The target, a WRKY domain-containing protein from flowering plants: MDPGHRISFRARSAVEVIDDGYKWRKYGKKSVKDSPNPRNYYRCSTEGCMVKKRVQRDCEDPSYVITTYDGVHNHLRPGVHLLPPP

The starting binder, a 125-residue nanobody: EVQLVESGGGLVEAGGSLRLSCVASGLRLGYFATAWFRQVPGQEREFVSHISASGGTTYYADSVKGRFTISRDNAKNAMYLQMNELKPDDTAVYYCAASRYPFSIELPSGFYQFWGQGTQVTVSS

Predicted complex (target, then binder):
Amino acid sequence: MDPGHRISFRARSAVEVIDDGYKWRKYGKKSVKDSPNPRNYYRCSTEGCMVKKRVQRDCEDPSYVITTYDGVHNHLRPGVHLLPPP
Amino acid sequence: EVQLVESGGGLVEAGGSLRLSCVASGLRLGYFATAWFRQVPGQEREFVSHISASGGTTYYADSVKGRFTISRDNAKNAMYLQMNELKPDDTAVYYCAASRYPFSIELPSGFYQFWGQGTQVTVSS
């Protein structure tokens, strides 16, 4: 897994875990210093995929959720296919 | 093999119009959030416009709002950018991009995995 590939976005959402079309298994939750909102940790459920996701409500405006992805999926989300190579 | 191929760029006088096309092969654009970015040499790619995977949500950078229109034709597997009232500041290489994440929001360029080669747009005064 390439732990150097990390990308994030911040979005307004009533739902803490924004639906990104991938399937996830929660594996952890940690209190975060100076924040009333814990960080939740998820691992991609697809066998062989090492992508992790962390989710936390923004401490300054809890109507926003910060979602961070570590790694790059080796597959597309369910129901989406690339054409086979020639 | 996934390919995104832009076309429709060129030289145009300020105030003019161009329509960019992005034709995809190797994937169906209707399953991907797609966007236009642009880049001036020596600068990072700048977000221009986004259309959600469903096609129900569009978003525009403030600098192009009201002048540019993004659209997609899933039957042709193509995305378009209609550019009106062009200004010299719109001069750039324009890229189409697709993201495996289907979000209905503006995303940083790092969320896009598939990119075209770019098409040059030059706006003269």
């Amino acid at each position: 897994m390439d732990p150097g590939h990390r990308i994030s976005f911040r979005a307004r959402s009533a739902v803490e875990v924004i639906d990104d079309g991938y399937k996830w298994r929660k594996y952890g939750k940690k209190s975060v210093k100076d924040s009333p909102n814990p960080r939740n940790y998820y691992r991609c459920s697809t066998e062989g995929c090492m992508v992790k996701k962390r989710v936390q409500r923004d401490c300054e405006d809890p109507s926003y959720v910060i979602t961070t992805y570590d790694g790059v999926h080796n597959h597309l989300r369910p129901g989406v296919h690339l054409l086979p190579p020639p | 093999e996934v390919q995104l191929v832009e076309s429709g760029g060129g030289l145009v006088e300020a105030g003019g119009s161009l329509r960019l096309s992005c034709v995809a092969s190797g994937l169906r654009l209707g399953y991907f959030a797609t966007a236009w970015f642009r880049q001036v040499p020596g600068q990072e790619r700048e977000f221009v416009s986004h259309i959600s995977a469903s096609g129900g949500t569009t978003y525009y950078a403030d600098s192009v709002k009201g002048r540019f229109t993004i659209s997609r034709d899933n039957a042709k597997n193509a995305m378009y950018l209609q550019m009106n009232e062009l200004k010299p500041d719109d001069t750039a290489v324009y890229y189409c991009a697709a993201s495996r994440y289907p979000f209905s929001i503006e995303l940083p360029s790092g969320f896009y995995q598939f990119w075209g080669q770019g098409t040059q747009v030059t706006v003269s005064s």

Numbering runs sequentially along each chain, with no antibody scheme. All structures and binding effects here are computed rather than measured.

The nanobody's CDR3 lies across the target's strand residues I7, S8, F9, A11 and Y69 and reaches its loop residues I18, D20, Y22, H73 and R77. CDR1 follows the target's C-terminal stretch from L76 to L83. Each candidate is made from, and compared with, the best design so far, which I'll call the parent.

The first swap, G110L in CDR3, is predicted to make a poorer binder. The glycine only grazes target I7, while leucine packs against it, so the contacts don't explain the loss. The loop may need glycine's backbone freedom here.

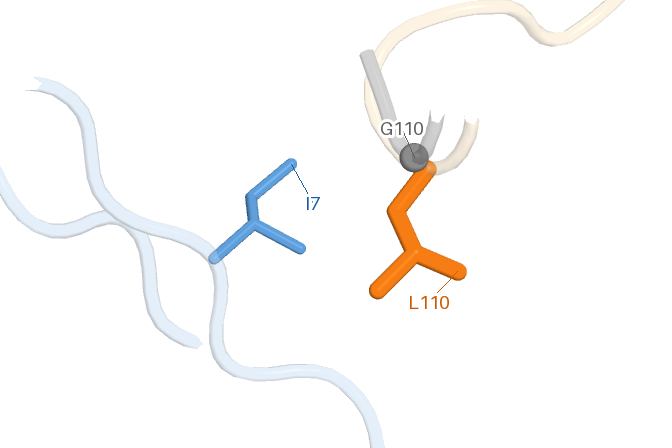
G110L beside target I7, with the old side chain gray, the new one orange and target residues blue. The close-ups each come from a single predicted structure, whose polar contacts are dashed; a bond that most other predictions lack is treated as absent in the text.

Under F114V, predicted binding is impaired. This phenylalanine at the end of CDR3 just brushes target L82, yet with valine the complex has no reliable pose. With so little direct contact to lose, my guess is that the ring helps support the binder's own loop.

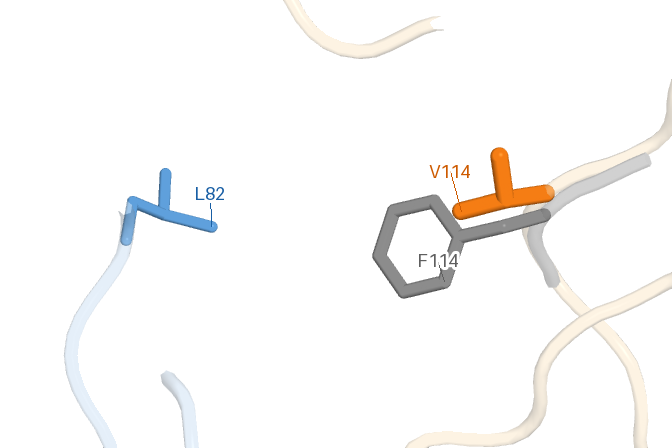
F114V, shown with target L82.

The computed effect of L107W is negative. In the parent, this CDR3 leucine rests on target F9, while the tryptophan candidate cannot be placed with confidence. Both side chains are hydrophobic, so the bulk and rigidity of the indole are the likelier problem.

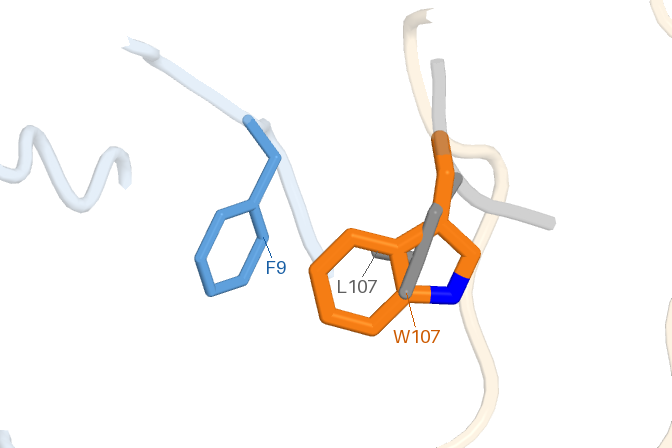
L107W, shown with target F9.

Modeling suggests that with F32V the binder loses a great deal of affinity. The CDR1 ring sits against target L76 and V80, and without it no convincing pose emerges. Valine is greasy too, but probably too short to bridge those two side chains.

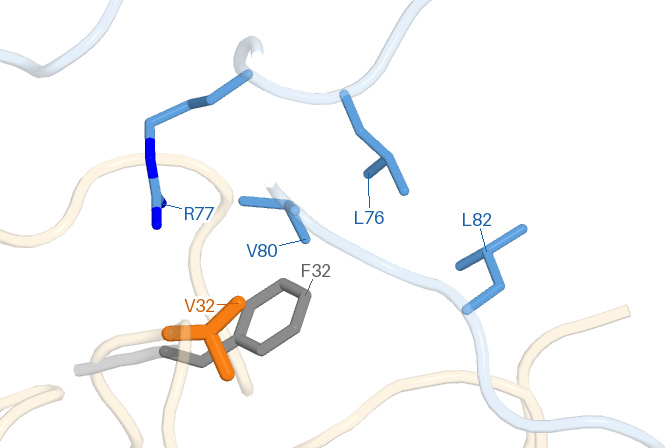
F32V with target L76, R77, V80 and L82.

P102Y in CDR3 is predicted to leave binding about unchanged, so the parent stays. Proline packs against target D20 and R77. Tyrosine keeps the R77 contact and trades the D20 packing for a backbone-to-backbone hydrogen bond, plausibly because it has the amide NH that proline lacks. That trade brings no net benefit here.

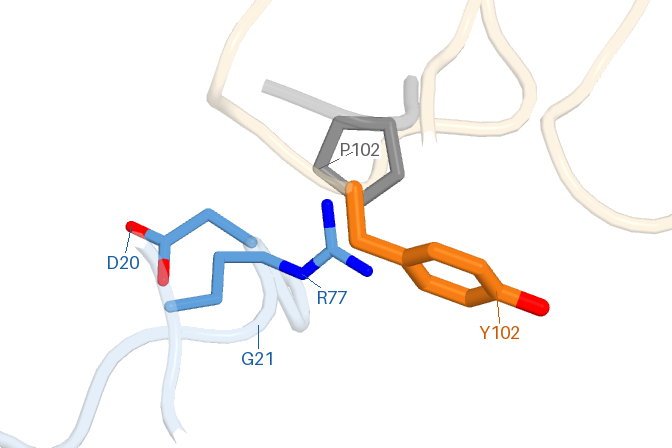
P102Y with target D20, G21 and R77.

With Y31S/F114L, modeled binding is impaired. Binder Y31, in CDR1, leans on target V80 and hydrogen bonds through its backbone to R77, while binder F114 lightly touches target L82. The candidate's pose is uncertain. Serine would offer V80 little to pack against, but a swap at 114 has already hurt by itself, so the blame can't be assigned.

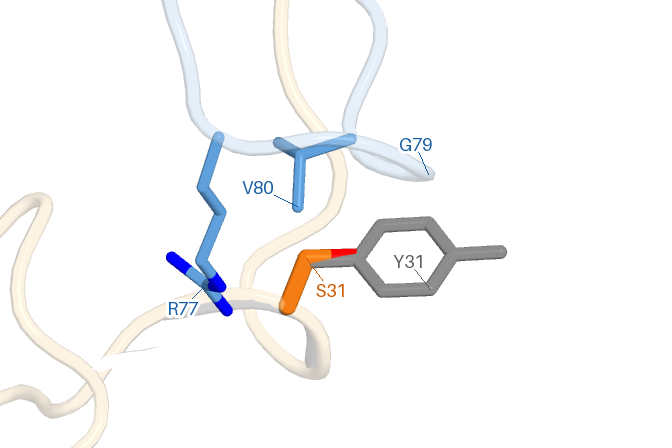
The Y31S swap with target R77, G79 and V80.

F111N has a strongly negative predicted effect. This CDR3 phenylalanine covers target I7, S8, F9 and Y69, a largely nonpolar patch on the strands, and the asparagine version finds no dependable pose. A small polar amide is presumably a poor substitute for a broad ring on such a surface.

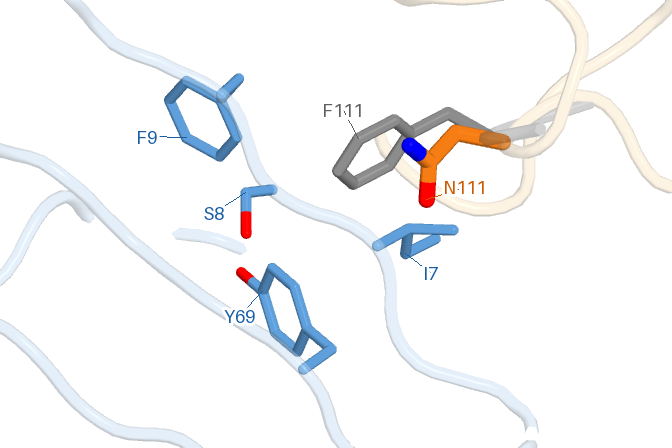
F111N laid onto the parent's pose, with target I7, S8, F9 and Y69.

With Y101A, the binder is expected to lose much of its affinity. The CDR3 tyrosine nests among target D20, Y22, Y69 and H73 and hydrogen bonds to H73. Alanine has neither ring nor hydroxyl, and the modeled complex becomes uncertain, probably because a methyl group leaves this aromatic pocket unfilled.

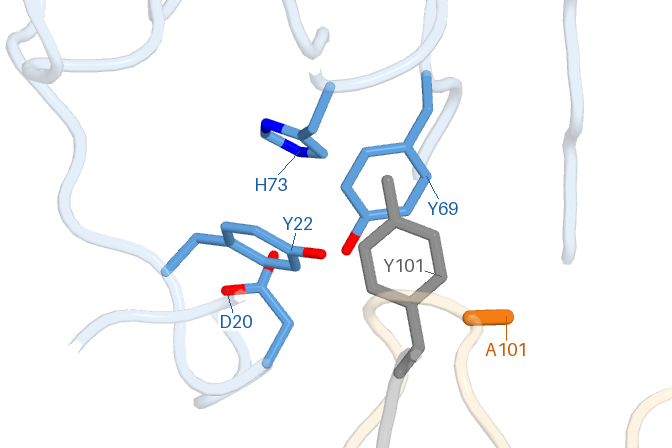
Y101A with target D20, Y22, Y69 and H73.

G26L in CDR1 is predicted to give about as good a binder as the parent, and isn't kept. Glycine and leucine make the same backbone-to-backbone hydrogen bond with target L83. There seems to be room for a side chain, but this one adds no contact.

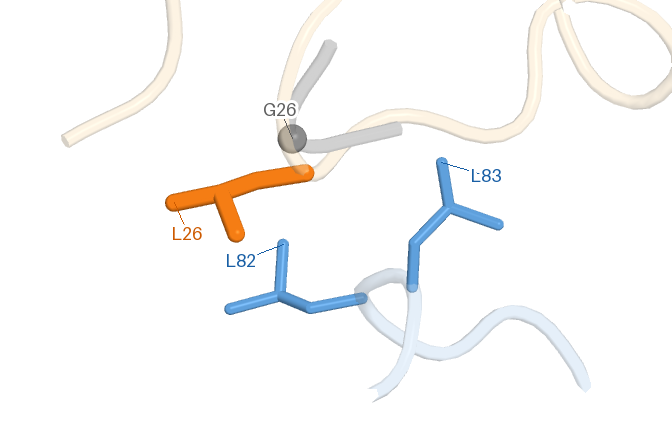
G26L with target L82 and L83.

Computed binding under Y101I/L107V is severely impaired. These CDR3 swaps remove the ring that sits among target D20, Y22, Y69 and H73 and shorten the side chain on target F9, leaving no trustworthy pose. Y101A makes position 101 the natural suspect, though neither swap is tested alone.

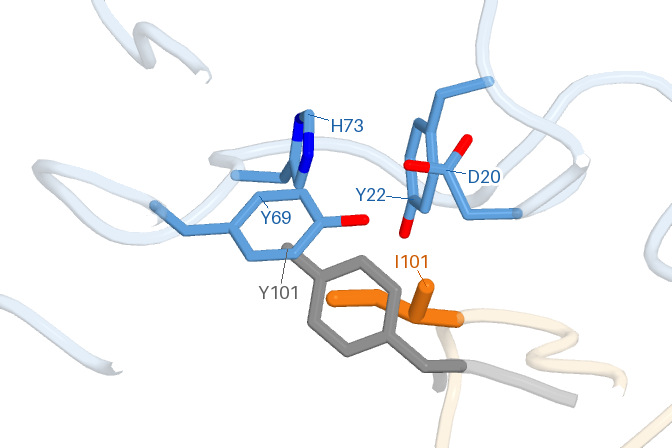
The Y101I swap with target D20, Y22, Y69 and H73.

The predicted effect of G26R is positive, and this candidate replaces the starting design as parent. Arginine keeps the backbone pairing with target L83, adds a hydrogen bond to that residue's backbone, and lies along L82, L83, P84 and P85. Binder framework residue V2 gives up its L82 contact. None of these target residues is acidic, so the gain likely comes from arginine's long aliphatic stem and its hydrogen bond donors.

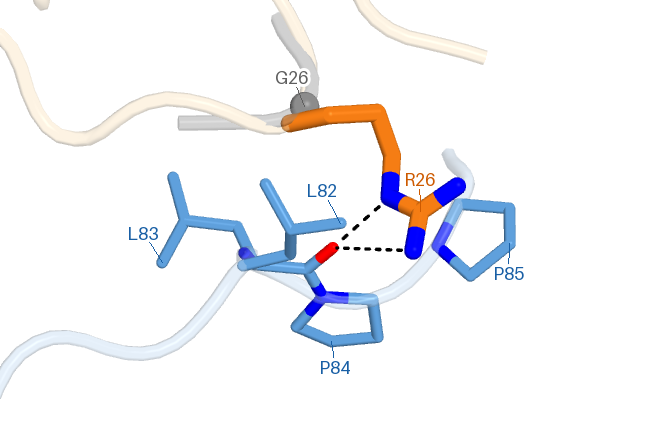
G26R with target L82, L83, P84 and P85.

Modeling suggests that the binder gains affinity with P102A, which is carried forward. Like tyrosine before it, alanine keeps the packing on target R77 and forms a backbone hydrogen bond with D20. Binder F103 also picks up target Y69. Since P102Y makes the same bond without benefit, the bond alone can't be the explanation. A small side chain may let the loop settle in a way a bulky one doesn't.

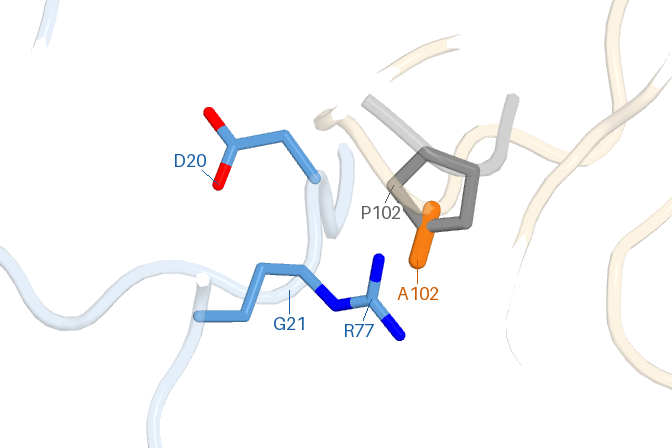
P102A with target D20, G21 and R77.

R26L/L107M is predicted to leave binding roughly where it is, so the parent keeps R26 and L107. Leucine at 26 retains the backbone pairing with target L83 and touches P85, but loses arginine's other contacts. Methionine at 107 sits on target F9 as leucine does. Given the earlier results at 26 you might expect a drop. Methionine could be compensating, or leucine could do better in this parent, and the pair can't tell us which.

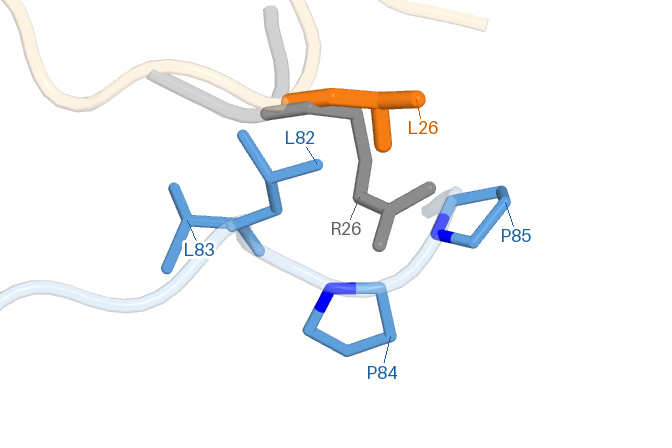
The R26L swap with target L82, L83, P84 and P85.

Under F103L, predicted binding is improved, and the swap joins the parent. The CDR3 phenylalanine contacts target F9, I18, D20 and Y69. Leucine keeps only F9 and D20, while binder I105 regains the contact with target A11 seen in the starting design. The contacts don't clearly account for the gain, though a smaller hydrophobe may fit between strand and loop with less strain.

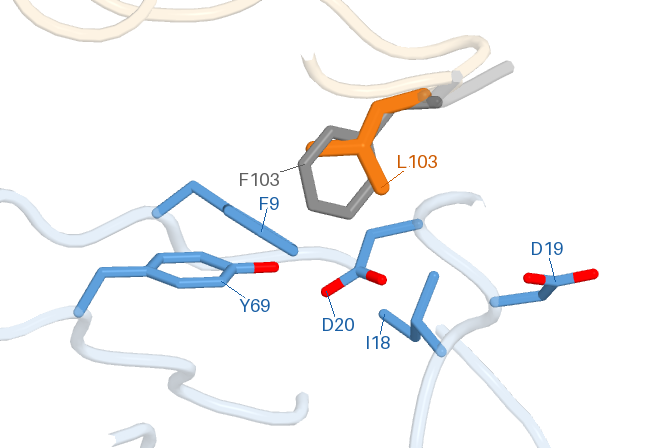
F103L with target F9, I18, D19, D20 and Y69.

The computed effect of A33P/R100I is positive, and both swaps are kept. Position 33 in CDR1 has no lasting target contact before or after. At 100 in CDR3, isoleucine preserves the packing on target Y22 and H73 and the bond from its own backbone to R77. Arginine's hydrogen bonds to the target backbone at H73 and H75 disappear, as does binder I105's contact with A11. Proline might stiffen CDR1, or isoleucine might supply the same packing with less flexibility and no charge near target R77, but neither can be credited alone.

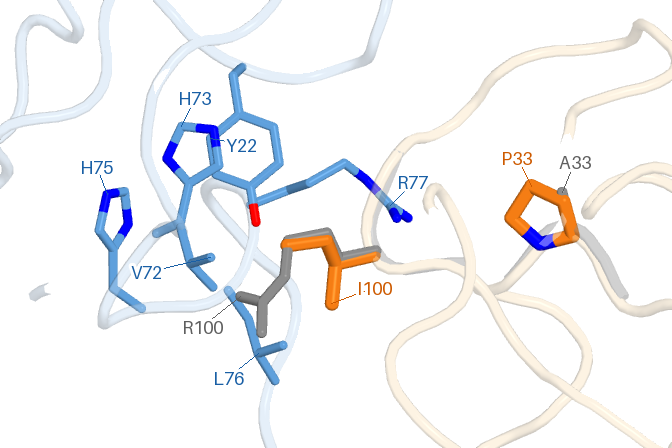
A33P/R100I with target Y22, V72, H73, H75, L76 and R77.

Modeling suggests that the binder loses affinity with Y101W, so the tyrosine stays. Tryptophan still contacts target D20, Y22, Y69 and H73 and even reaches I7. However, the hydrogen bond to H73 is gone, and binder I100 comes off target Y22. The pocket appears to accept a larger ring only at the cost of a polar contact and a neighbor's packing.

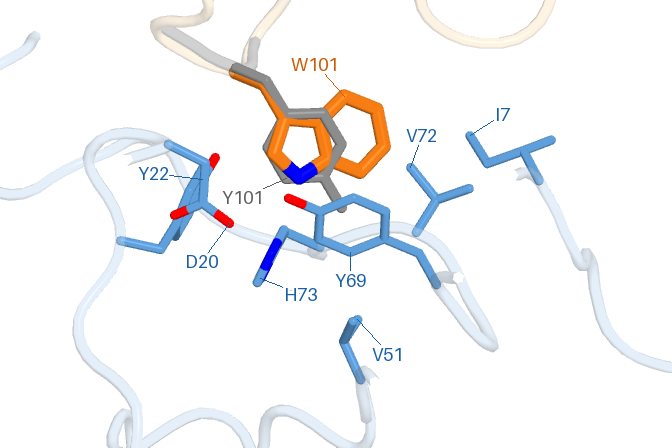
Y101W with target I7, D20, Y22, V51, Y69, V72 and H73.

The best design overall is G26R/A33P/R100I/P102A/F103L, which has a confidently modeled interface and is predicted to bind far better than the start: EVQLVESGGGLVEAGGSLRLSCVASRLRLGYFPTAWFRQVPGQEREFVSHISASGGTTYYADSVKGRFTISRDNAKNAMYLQMNELKPDDTAVYYCAASIYALSIELPSGFYQFWGQGTQVTVSS

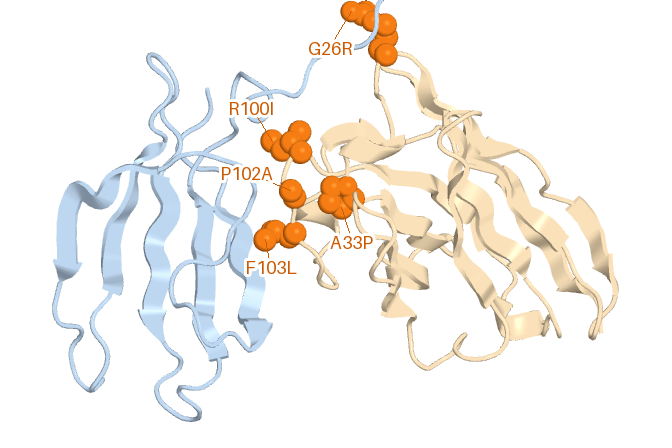
The final complex, with the target pale blue, the binder pale orange and side chains that differ from the start as orange spheres.

For this target, the predictions favor a binder built on three aromatic anchors: F32 against target L76 and V80, F111 on the strand patch around target F9, and Y101 in the pocket of target D20, Y22, Y69 and H73. Replacing these with smaller side chains gives the largest predicted losses, and at 101 tyrosine also beats tryptophan.

Around the anchors, they favor a small residue at 102 whose backbone can pair with target D20, leucine over phenylalanine at 103, and a long side chain such as arginine at 26, running along target L82 to P85. Isoleucine at 100 and proline at 33 are supported as a pair. Position 107 appears to suit a medium, flexible hydrophobe on target F9. They argue against tryptophan at 107 and leucine at 110, and for keeping F114 and, less certainly, Y31. Be wary of adding bulk just to make contacts, since G110L and Y101W both pack against more of the target and are predicted to bind worse.